A glutamate juts from a helix of the target, a bacterial Rieske domain-containing protein, putting a negative charge on a surface otherwise rich in alanine, methionine and glutamine. The binder was a 115-residue nanobody whose CDR2 and CDR3 loops lay along this helix, with CDR1 on a neighbouring patch. All structures and outcomes here came from prediction, and none was measured.

Target sequence: MPHAKPDELPSGGGGRWPAAGDNFRSVQWGDMEVGYTTTGPLDCTQLYQFGGLPGGVCPCPHYGYIFEGSIRATYPNTDWPDETATAGEVYFFPAGHILIYRERTKALELNPAFALQQCMDAMQRAGQKAERAQRERELQA

Starting nanobody: QLQLVESGGGLVQAGGSMRLSCAASRNIDLYTVGWHRQAPGKQRELVAKIFLPFIDYADSVKGRFTISRDNTKNTVYLQMNSLKVEDTAVYYCAALNVLTVELYWGQGTQVTVSS

The predicted pose of the binder on its target:
């Protein structure tokens, strides 16, 4: 029966997100990515829009507990109020959010693995698009 | 304007290790940051790049070099292990803004690997 302390989870998602290193320790158990994350400060507004996420919002629902810091969720395509979760709280941020981290935040976060991968694919496409545009500028110079 | 300052270069024996740092003057979340190198008489080549969570390496350095980022310090690192004489070059940090497609370069730091 799998279990672990958060700080014993594989670094960088066991190699799936190596750039995150110790800031995103995670393992996939079943259909869920179980993560111990250190994030922020970071405002995801422009990143989600540039990454081409539908409506500029994250389709991945997040379930978690905050050890340190805070997470603000906004729901720009809805009438739902902005929410801020702080240290010592569990949270559920439904799909359709934009996350804003005003400070360094440590959390345990559970994400449906498929939905998380959709977000990652969008970010990868954004980076590739920018690189192609930069190469095109150099060839036309 | 984004400023990039490289540090950590110098002289090292083959088989040794060295870590380069690239300190950015502001937040780099929206940038693809990379290390490039240029040996005398050769064209500048990409060594490694990072755009969270994505990393890419040149084939010649895979398994020996590791790029990483400290989100709290606006700093990108290149850990270079098992260094070879052919790794001798000036190493440059570059950052590409993924929104504006503006490209910024650092001044470079010399890495010399002796046999």
């Amino acid at each position: 029966m799998p279990h672990a302390k958060p700080d014993e989870l594989p670094s960088g998602g066991g190699g799936r997100w190596p750039a995150a290193g110790d800031n995103f320790r995670s393992v996939q158990w079943g259909d869920m990515e179980v993560g111990y994350t250190t994030t922020g400060p970071l405002d995801c507004t422009q990143l989600y829009q540039f990454g081409g996420l539908p409506g500029g919002v994250c389709p991945c629902p997040h379930y978690g507990y905050i050890f340190e810091g805070s997470i603000r969720a906004t729901y720009p395509n809805t009438d739902w109020p902005d929410e801020t979760a702080t240290a010592g709280e569990v949270y559920f941020f439904p799909a359709g959010h934009i996350l804003i981290y005003r400070e360094r935040t440590k959390a345990l976060e559970l994400n449906p693995a498929f939905a998380l991968q959709q977000c990652m694919d969008a970010m990868q496409r954004a980076g590739q698009k920018a690189e192609r545009a930069q190469r095109e500028r150099e060839l036309q110079a | 304007q984004l400023q990039l300052v490289e540090s950590g270069g110098g002289l090292v024996q083959a088989g040794g290790s060295m870590r380069l740092s690239c300190a950015a003057s502001r937040n780099i979340d929206l940038y693809t940051v990379g290390w490039h190198r240029q040996a005398p008489g050769k064209q500048r080549e990409l060594v490694a790049k990072i755009f969270l969570p994505f990393i890419d390496y040149a084939d010649s350095v895979k398994g020996r070099f590791t790029i990483s980022r400290d989100n709290t310090k606006n700093t990108v690192y290149l850990q270079m292990n098992s260094l070879k004489v052919e790794d001798t070059a000036v190493y440059y940090c570059a950052a590409l803004n993924v929104l504006t497609v503006e490209l910024y370069w650092g001044q470079g730091t010399q890495v010399t690997v002796s046999s």

Numbering runs sequentially along each chain and follows no antibody scheme. Every substitution was in the binder, and the starting nanobody was the first working design.

## Mutant 1: Val101Gln

Val101 in CDR3 rested against the target's Ala133, Gln134 and Arg137, and its backbone hydrogen-bonded to that arginine. With Val101Gln, the nanobody was predicted to bind far more loosely. No reliable complex emerged, so any explanation is an inference, but a polar amide probably suited this small nonpolar landing place poorly.

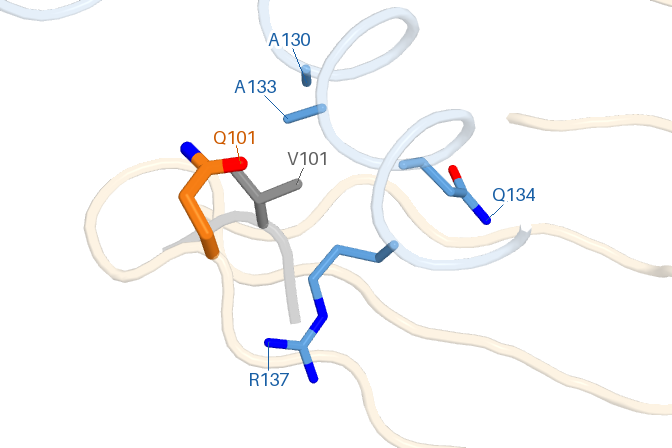
Val101Gln, with the old side chain in gray, the new one in orange and target residues Ala130, Ala133, Gln134 and Arg137 in blue. In every panel, a dashed line is a polar contact in that particular model; the text follows the consensus of the predictions, so the two can differ.

## Mutant 2: Phe54Ile

Phe54 in CDR2 lay across the target's Met120, Met123 and Gln124. Phe54Ile was expected to lower affinity. The mutant could not be placed with confidence, which suggested that hydrophobicity alone was not enough here.

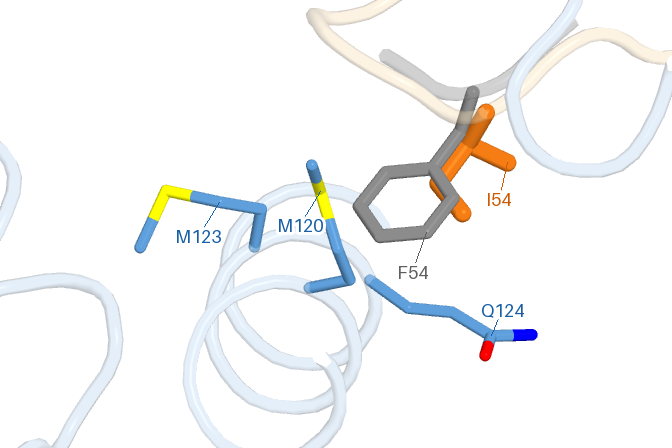
Phe54Ile beside the target's Met120, Met123 and Gln124.

## Mutant 3: Phe51Ser and Val101Met

Phe51 in CDR2 covered the target's Gly127, while Val101 met Ala133, Gln134 and Arg137 farther along the helix. With Phe51Ser and Val101Met, binding would probably be severely compromised. The model gave no dependable arrangement. Serine may have left the flat surface over the glycine uncovered, or methionine may have been too long for its site.

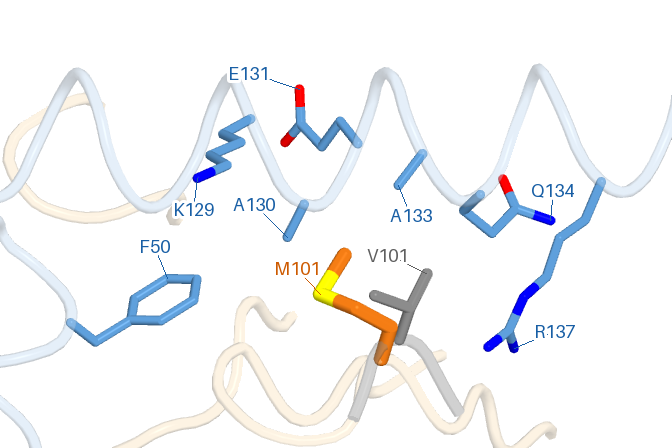
Val101Met laid onto the earlier design's pose, near target residues including Ala130, Ala133, Gln134 and Arg137.

## Mutant 4: Asp29Ala

Asp29 in CDR1 leaned on the target's Leu42. After Asp29Ala, the binder showed a large gain in computed affinity, and this mutant became the working design.

The alanine only grazed the target's Pro41 and Leu42, but contacts appeared elsewhere: binder Leu52 reached target Met123, and binder Val98 reached target Ala126 and Gly127. A carboxylate is costly to strip of water against a leucine, so removing it plausibly let the whole nanobody settle better.

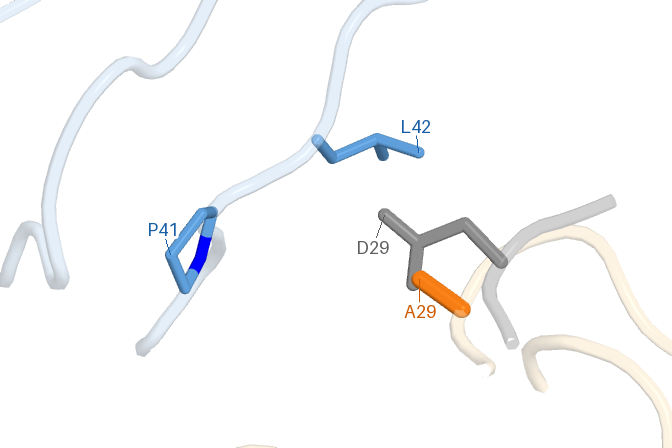
Asp29Ala beside the target's Pro41 and Leu42.

## Mutant 5: Pro53Val and Phe54His

In CDR2, Pro53 touched the target's Trp17 and shared a backbone hydrogen bond with its Ala19, while Phe54 covered target Met120, Met123 and Gln124. With Pro53Val and Phe54His, the nanobody was predicted to bind about as well as the working design, which stayed unchanged.

The valine met the target's Trp17, Ala20 and Met120. The histidine lay against target Gln124 and hydrogen-bonded to the backbone of Met120. A polar contact thus seemed able to stand in for some nonpolar packing, at least with valine alongside.

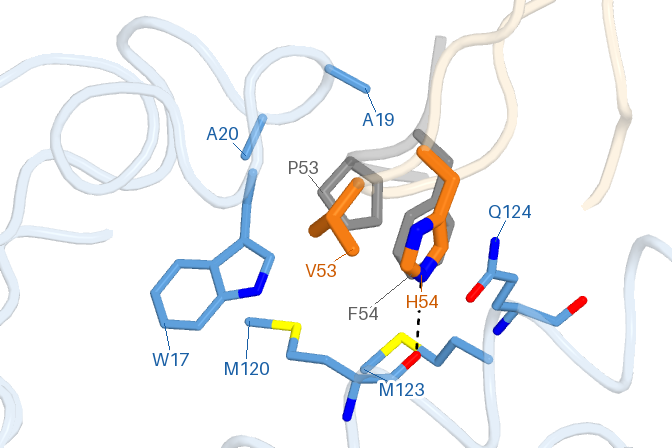
Pro53Val and Phe54His among the target's Trp17, Ala19, Ala20, Met120, Met123 and Gln124.

## Mutant 6: Pro53Leu and Phe54Leu

The same pair was changed again, Pro53 at the target's Trp17 and Ala19, and Phe54 at its Met120, Met123 and Gln124. Pro53Leu with Phe54Leu was expected to lower affinity sharply.

Leu53 touched target Phe24 and made its backbone bond with Ala20 instead of Ala19, while Leu54 kept only target Gln124. In CDR3, Leu96 and Val98 lost some of their helix contacts. The leucines appeared to have shifted CDR2, with effects across the interface.

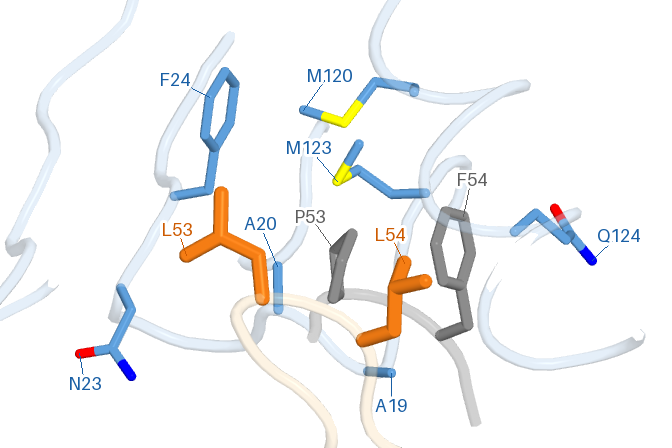
Pro53Leu and Phe54Leu with target residues including Ala19, Ala20, Phe24 and Gln124.

## Mutant 7: Leu30Met and Leu52Phe

Leu30 in CDR1 sat against the target's Leu42 and Leu47, and Leu52 in CDR2 against its Met123. After Leu30Met and Leu52Phe, the binder showed a large loss in modelled affinity.

The methionine reached target Gln46, Leu47 and Phe50, and the new ring met target Ala19, Ala20 and Met123. Other contacts were reshuffled, with binder Phe54 leaving Met123 and binder Val98 leaving target Ala126 and Gly127. The new side chains may have won local contact at the expense of the overall fit.

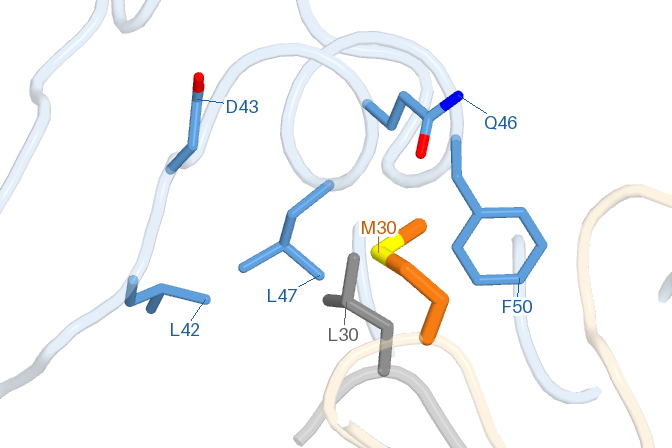
Leu30Met beside the target's Leu42, Asp43, Gln46, Leu47 and Phe50.

## Mutant 8: Phe54Asp and Val101Ile

Phe54 still covered the target's Met120, Met123 and Gln124, and Val101 touched its Ala133 and Gln134, with a backbone bond to Arg137. With Phe54Asp and Val101Ile, binding would probably be improved, and both substitutions entered the working design.

Asp54 hydrogen-bonded to target Gln124. Ile101 kept the backbone bond and spread over target Ala130, Ala133, Gln134 and Arg137. Binder Leu52 meanwhile moved from target Met123 to Ala20 and Met120. One extra carbon may have filled the CDR3 site better, and aspartate offered the glutamine a polar partner, but neither change was tested alone.

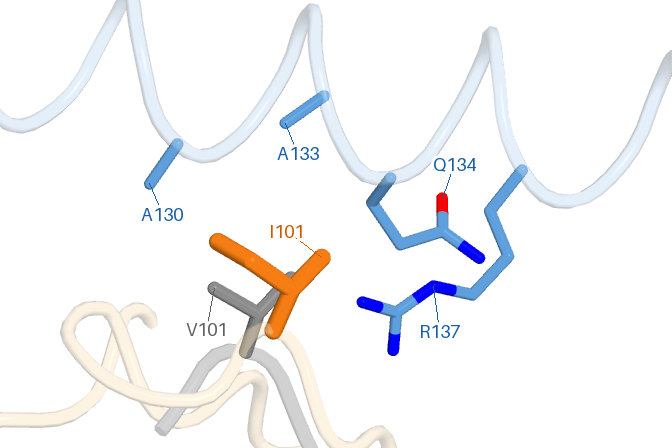
Val101Ile against the target's Ala130, Ala133, Gln134 and Arg137.

## Mutant 9: Thr32His and Leu96Thr

Thr32 in CDR1 just brushed the target's Glu131, the projecting glutamate, while Leu96 in CDR3 lay on its Ala130, Glu131 and Gln134. With Thr32His and Leu96Thr, the nanobody was predicted to bind much more weakly. No trustworthy pose was found. Threonine may have been too short to replace the leucine, or histidine too bulky beside the helix.

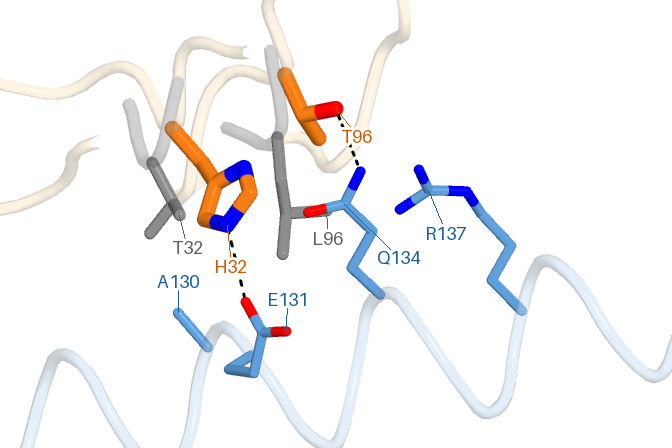
Leu96Thr and Thr32His near the target's Ala130, Glu131, Gln134 and Arg137.

## Mutant 10: Thr32Val and Thr100Asp

Both threonines made only glancing contact, Thr32 with the target's Glu131 and Thr100 in CDR3 with its Arg137. Thr32Val with Thr100Asp was expected to raise affinity, and the pair was carried forward.

Val32 pressed against Glu131, and Asp100 hydrogen-bonded to Arg137 through its backbone. Valine, similar to threonine in shape, may have suited the glutamate's nonpolar stem, and a negative charge near the arginine could also have helped.

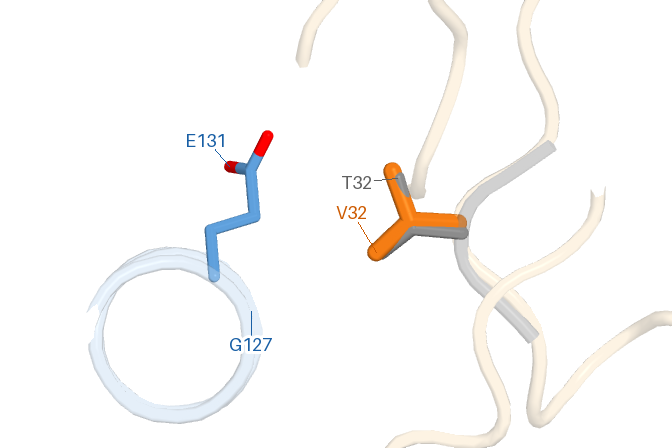
Thr32Val beside the target's Gly127 and Glu131.

## Mutant 11: Asn27Tyr and Ile55Thr

Asn27 in CDR1 hydrogen-bonded to the backbone of target Pro41, and Ile55 in CDR2 touched target Pro18 and Ala19. After Asn27Tyr and Ile55Thr, the binder showed a gain in predicted affinity and became the working design.

Tyr27 lay along the target's Pro41, Leu42 and Asp43, while Thr55 kept only Pro18. Binder Pro53 also gained contact with target Met120, and framework Asn71 with target Asn23. Aromatic rings often sit well on proline, which offers one explanation, though the threonine may have contributed too.

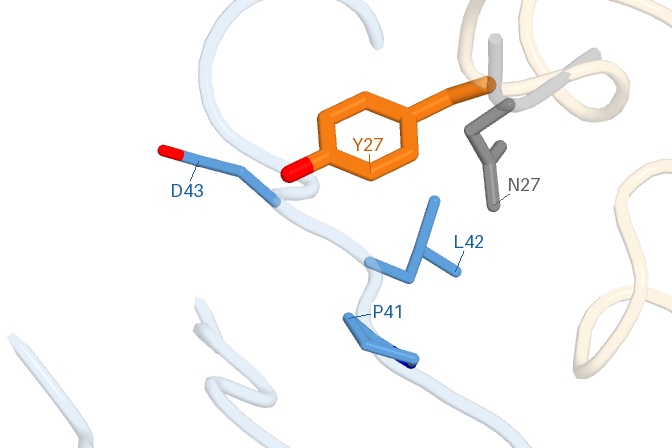
Asn27Tyr beside the target's Pro41, Leu42 and Asp43.

## Mutant 12: Tyr27Asn and Asp54Phe

Tyr27 spanned the target's Pro41 to Asp43, and Asp54 bonded to its Gln124. With Tyr27Asn and Asp54Phe restoring both starting residues, binding would probably be badly compromised.

Asn27 made no lasting contact. Phe54 regained target Met120, Met123 and Gln124, but binder Phe51 lost Met123, and binder Leu52 slid from target Ala19 and Ala20 to Leu47 and Met123. The uncovered target loop, the rearranged CDR2 or both could have been responsible.

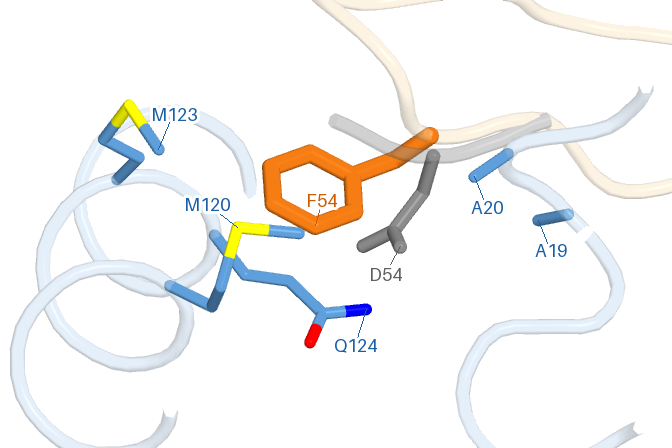
Asp54Phe, with the old binder laid onto the new pose, near the target's Ala19, Ala20, Met120, Met123 and Gln124.

## Mutant 13: Tyr27Thr and Val32Thr

Within CDR1, Tyr27 covered the target's Pro41 to Asp43 and Val32 met its Glu131. With Tyr27Thr and Val32Thr, the nanobody was predicted to bind far more loosely. Its position on the target was uncertain, but both substitutions removed nonpolar surface that had probably been useful.

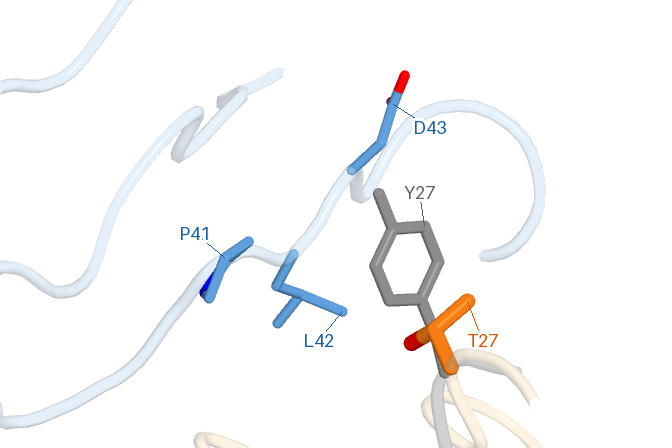
Tyr27Thr laid onto the earlier design's pose beside the target's Pro41, Leu42 and Asp43.

## Mutant 14: Tyr27Lys and Thr55Phe

Tyr27 rested on that same target loop, and Thr55 on the target's Pro18. Tyr27Lys with Thr55Phe was expected to lower affinity greatly. No convincing complex formed in the model. Any attraction between lysine and target Asp43 apparently failed to offset the lost ring, the added bulk in CDR2 or both.

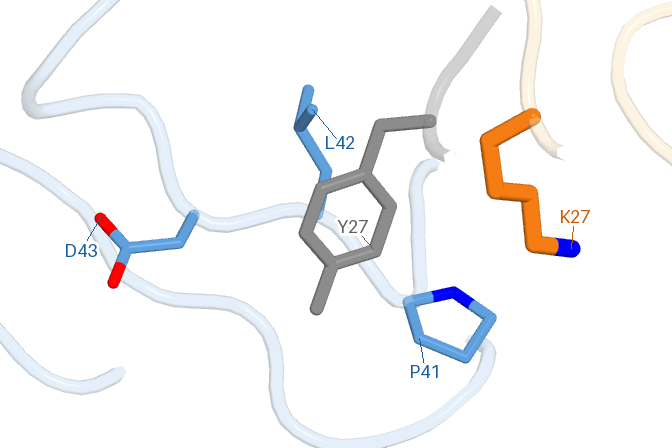
Tyr27Lys near the target's Pro41, Leu42 and Asp43.

## Mutant 15: Pro53Gly and Ile101Val

Pro53 touched the target's Trp17, Met120 and Gln124 and bonded to the backbone of its Ala19. Ile101 covered target Ala130, Ala133, Gln134 and Arg137. After Pro53Gly and Ile101Val, the binder showed a steep loss in computed affinity. New contacts could not be assigned reliably. Both changes trimmed packing surface, and glycine may also have slackened CDR2.

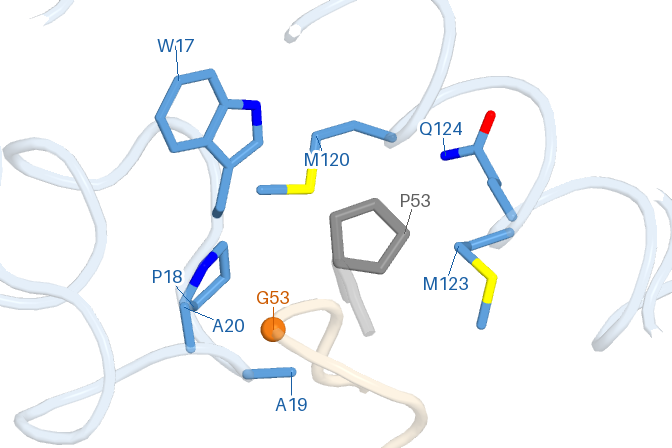
Pro53Gly laid onto the earlier design's pose among target residues including Trp17, Ala19, Met120 and Gln124.

## Mutant 16: Lys49His and Phe51His

In CDR2, Lys49 formed a salt bridge with the target's Glu131, and Phe51 lay over its Met123 and Gly127. With Lys49His and Phe51His, binding would probably be greatly weakened. The model settled on no clear pose. Histidine, shorter than lysine and mostly neutral, was unlikely to keep the salt bridge, and it was a more polar cover for the helix than phenylalanine.

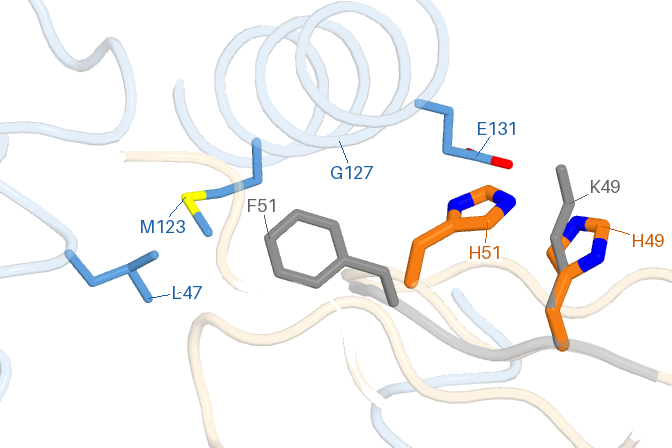
Phe51His and Lys49His laid onto the earlier design's pose near the target's Leu47, Met123, Gly127 and Glu131.

## Mutant 17: Ile101Phe

Ile101 nestled among the target's Ala130, Ala133, Gln134 and Arg137, with its backbone bonded to the arginine. With Ile101Phe, the nanobody was predicted to bind much more loosely. It could not be positioned confidently, and the ring was probably too large for a site that had accepted valine and isoleucine.

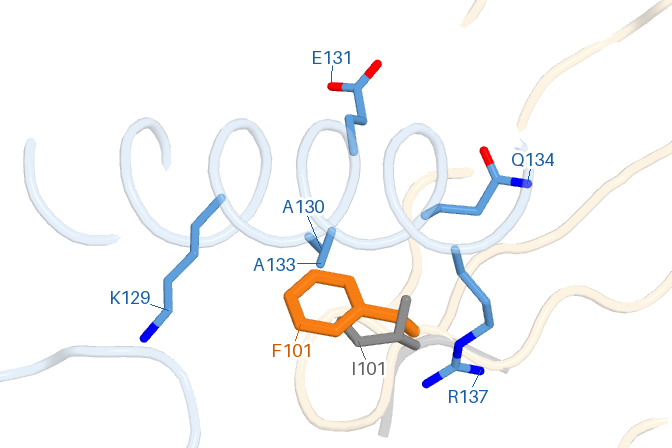
Ile101Phe laid onto the earlier design's pose beside target residues including Ala130, Ala133, Gln134 and Arg137.

## The resulting design and its lessons

Mutant 11 was the best design overall, with a confidently modelled interface and far better predicted binding than the start. It carried Asn27Tyr, Asp29Ala, Thr32Val, Phe54Asp, Ile55Thr, Thr100Asp and Val101Ile.

Final nanobody: QLQLVESGGGLVQAGGSMRLSCAASRYIALYVVGWHRQAPGKQRELVAKIFLPDTDYADSVKGRFTISRDNTKNTVYLQMNSLKVEDTAVYYCAALNVLDIELYWGQGTQVTVSS

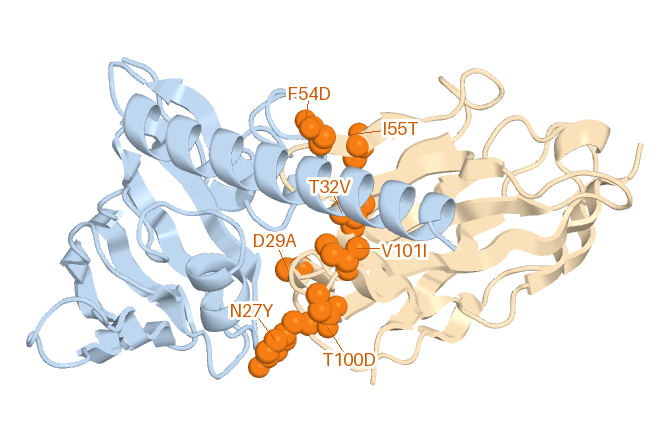
The final complex, with the target in pale blue, the binder in pale orange and the side chains that differ from the start as orange spheres.

Along the target's helix, the predictions favored close nonpolar packing with complementary charges. Binder position 101 did best with a compact, branched side chain, with Leu96 and Phe51 covering earlier turns. Target Glu131 was met by the binder's Lys49 and Val32, and target Arg137 by the backbones of the binder's Asp100 and Ile101 and a salt bridge from its Glu102.

In CDR2, they favored leucine at 52, proline at 53 with its backbone bonded to target Ala19, a hydrogen-bonding partner for target Gln124 at 54, and a small residue at 55. In CDR1, they favored an aromatic ring at 27 over the target's Pro41 loop and a small, uncharged residue at 29.

The clearest things to avoid, each isolated by a single substitution, were aspartate at 29, isoleucine at 54, and glutamine or phenylalanine at 101. The other preferences rested on paired substitutions or modelled contacts alone and were less certain.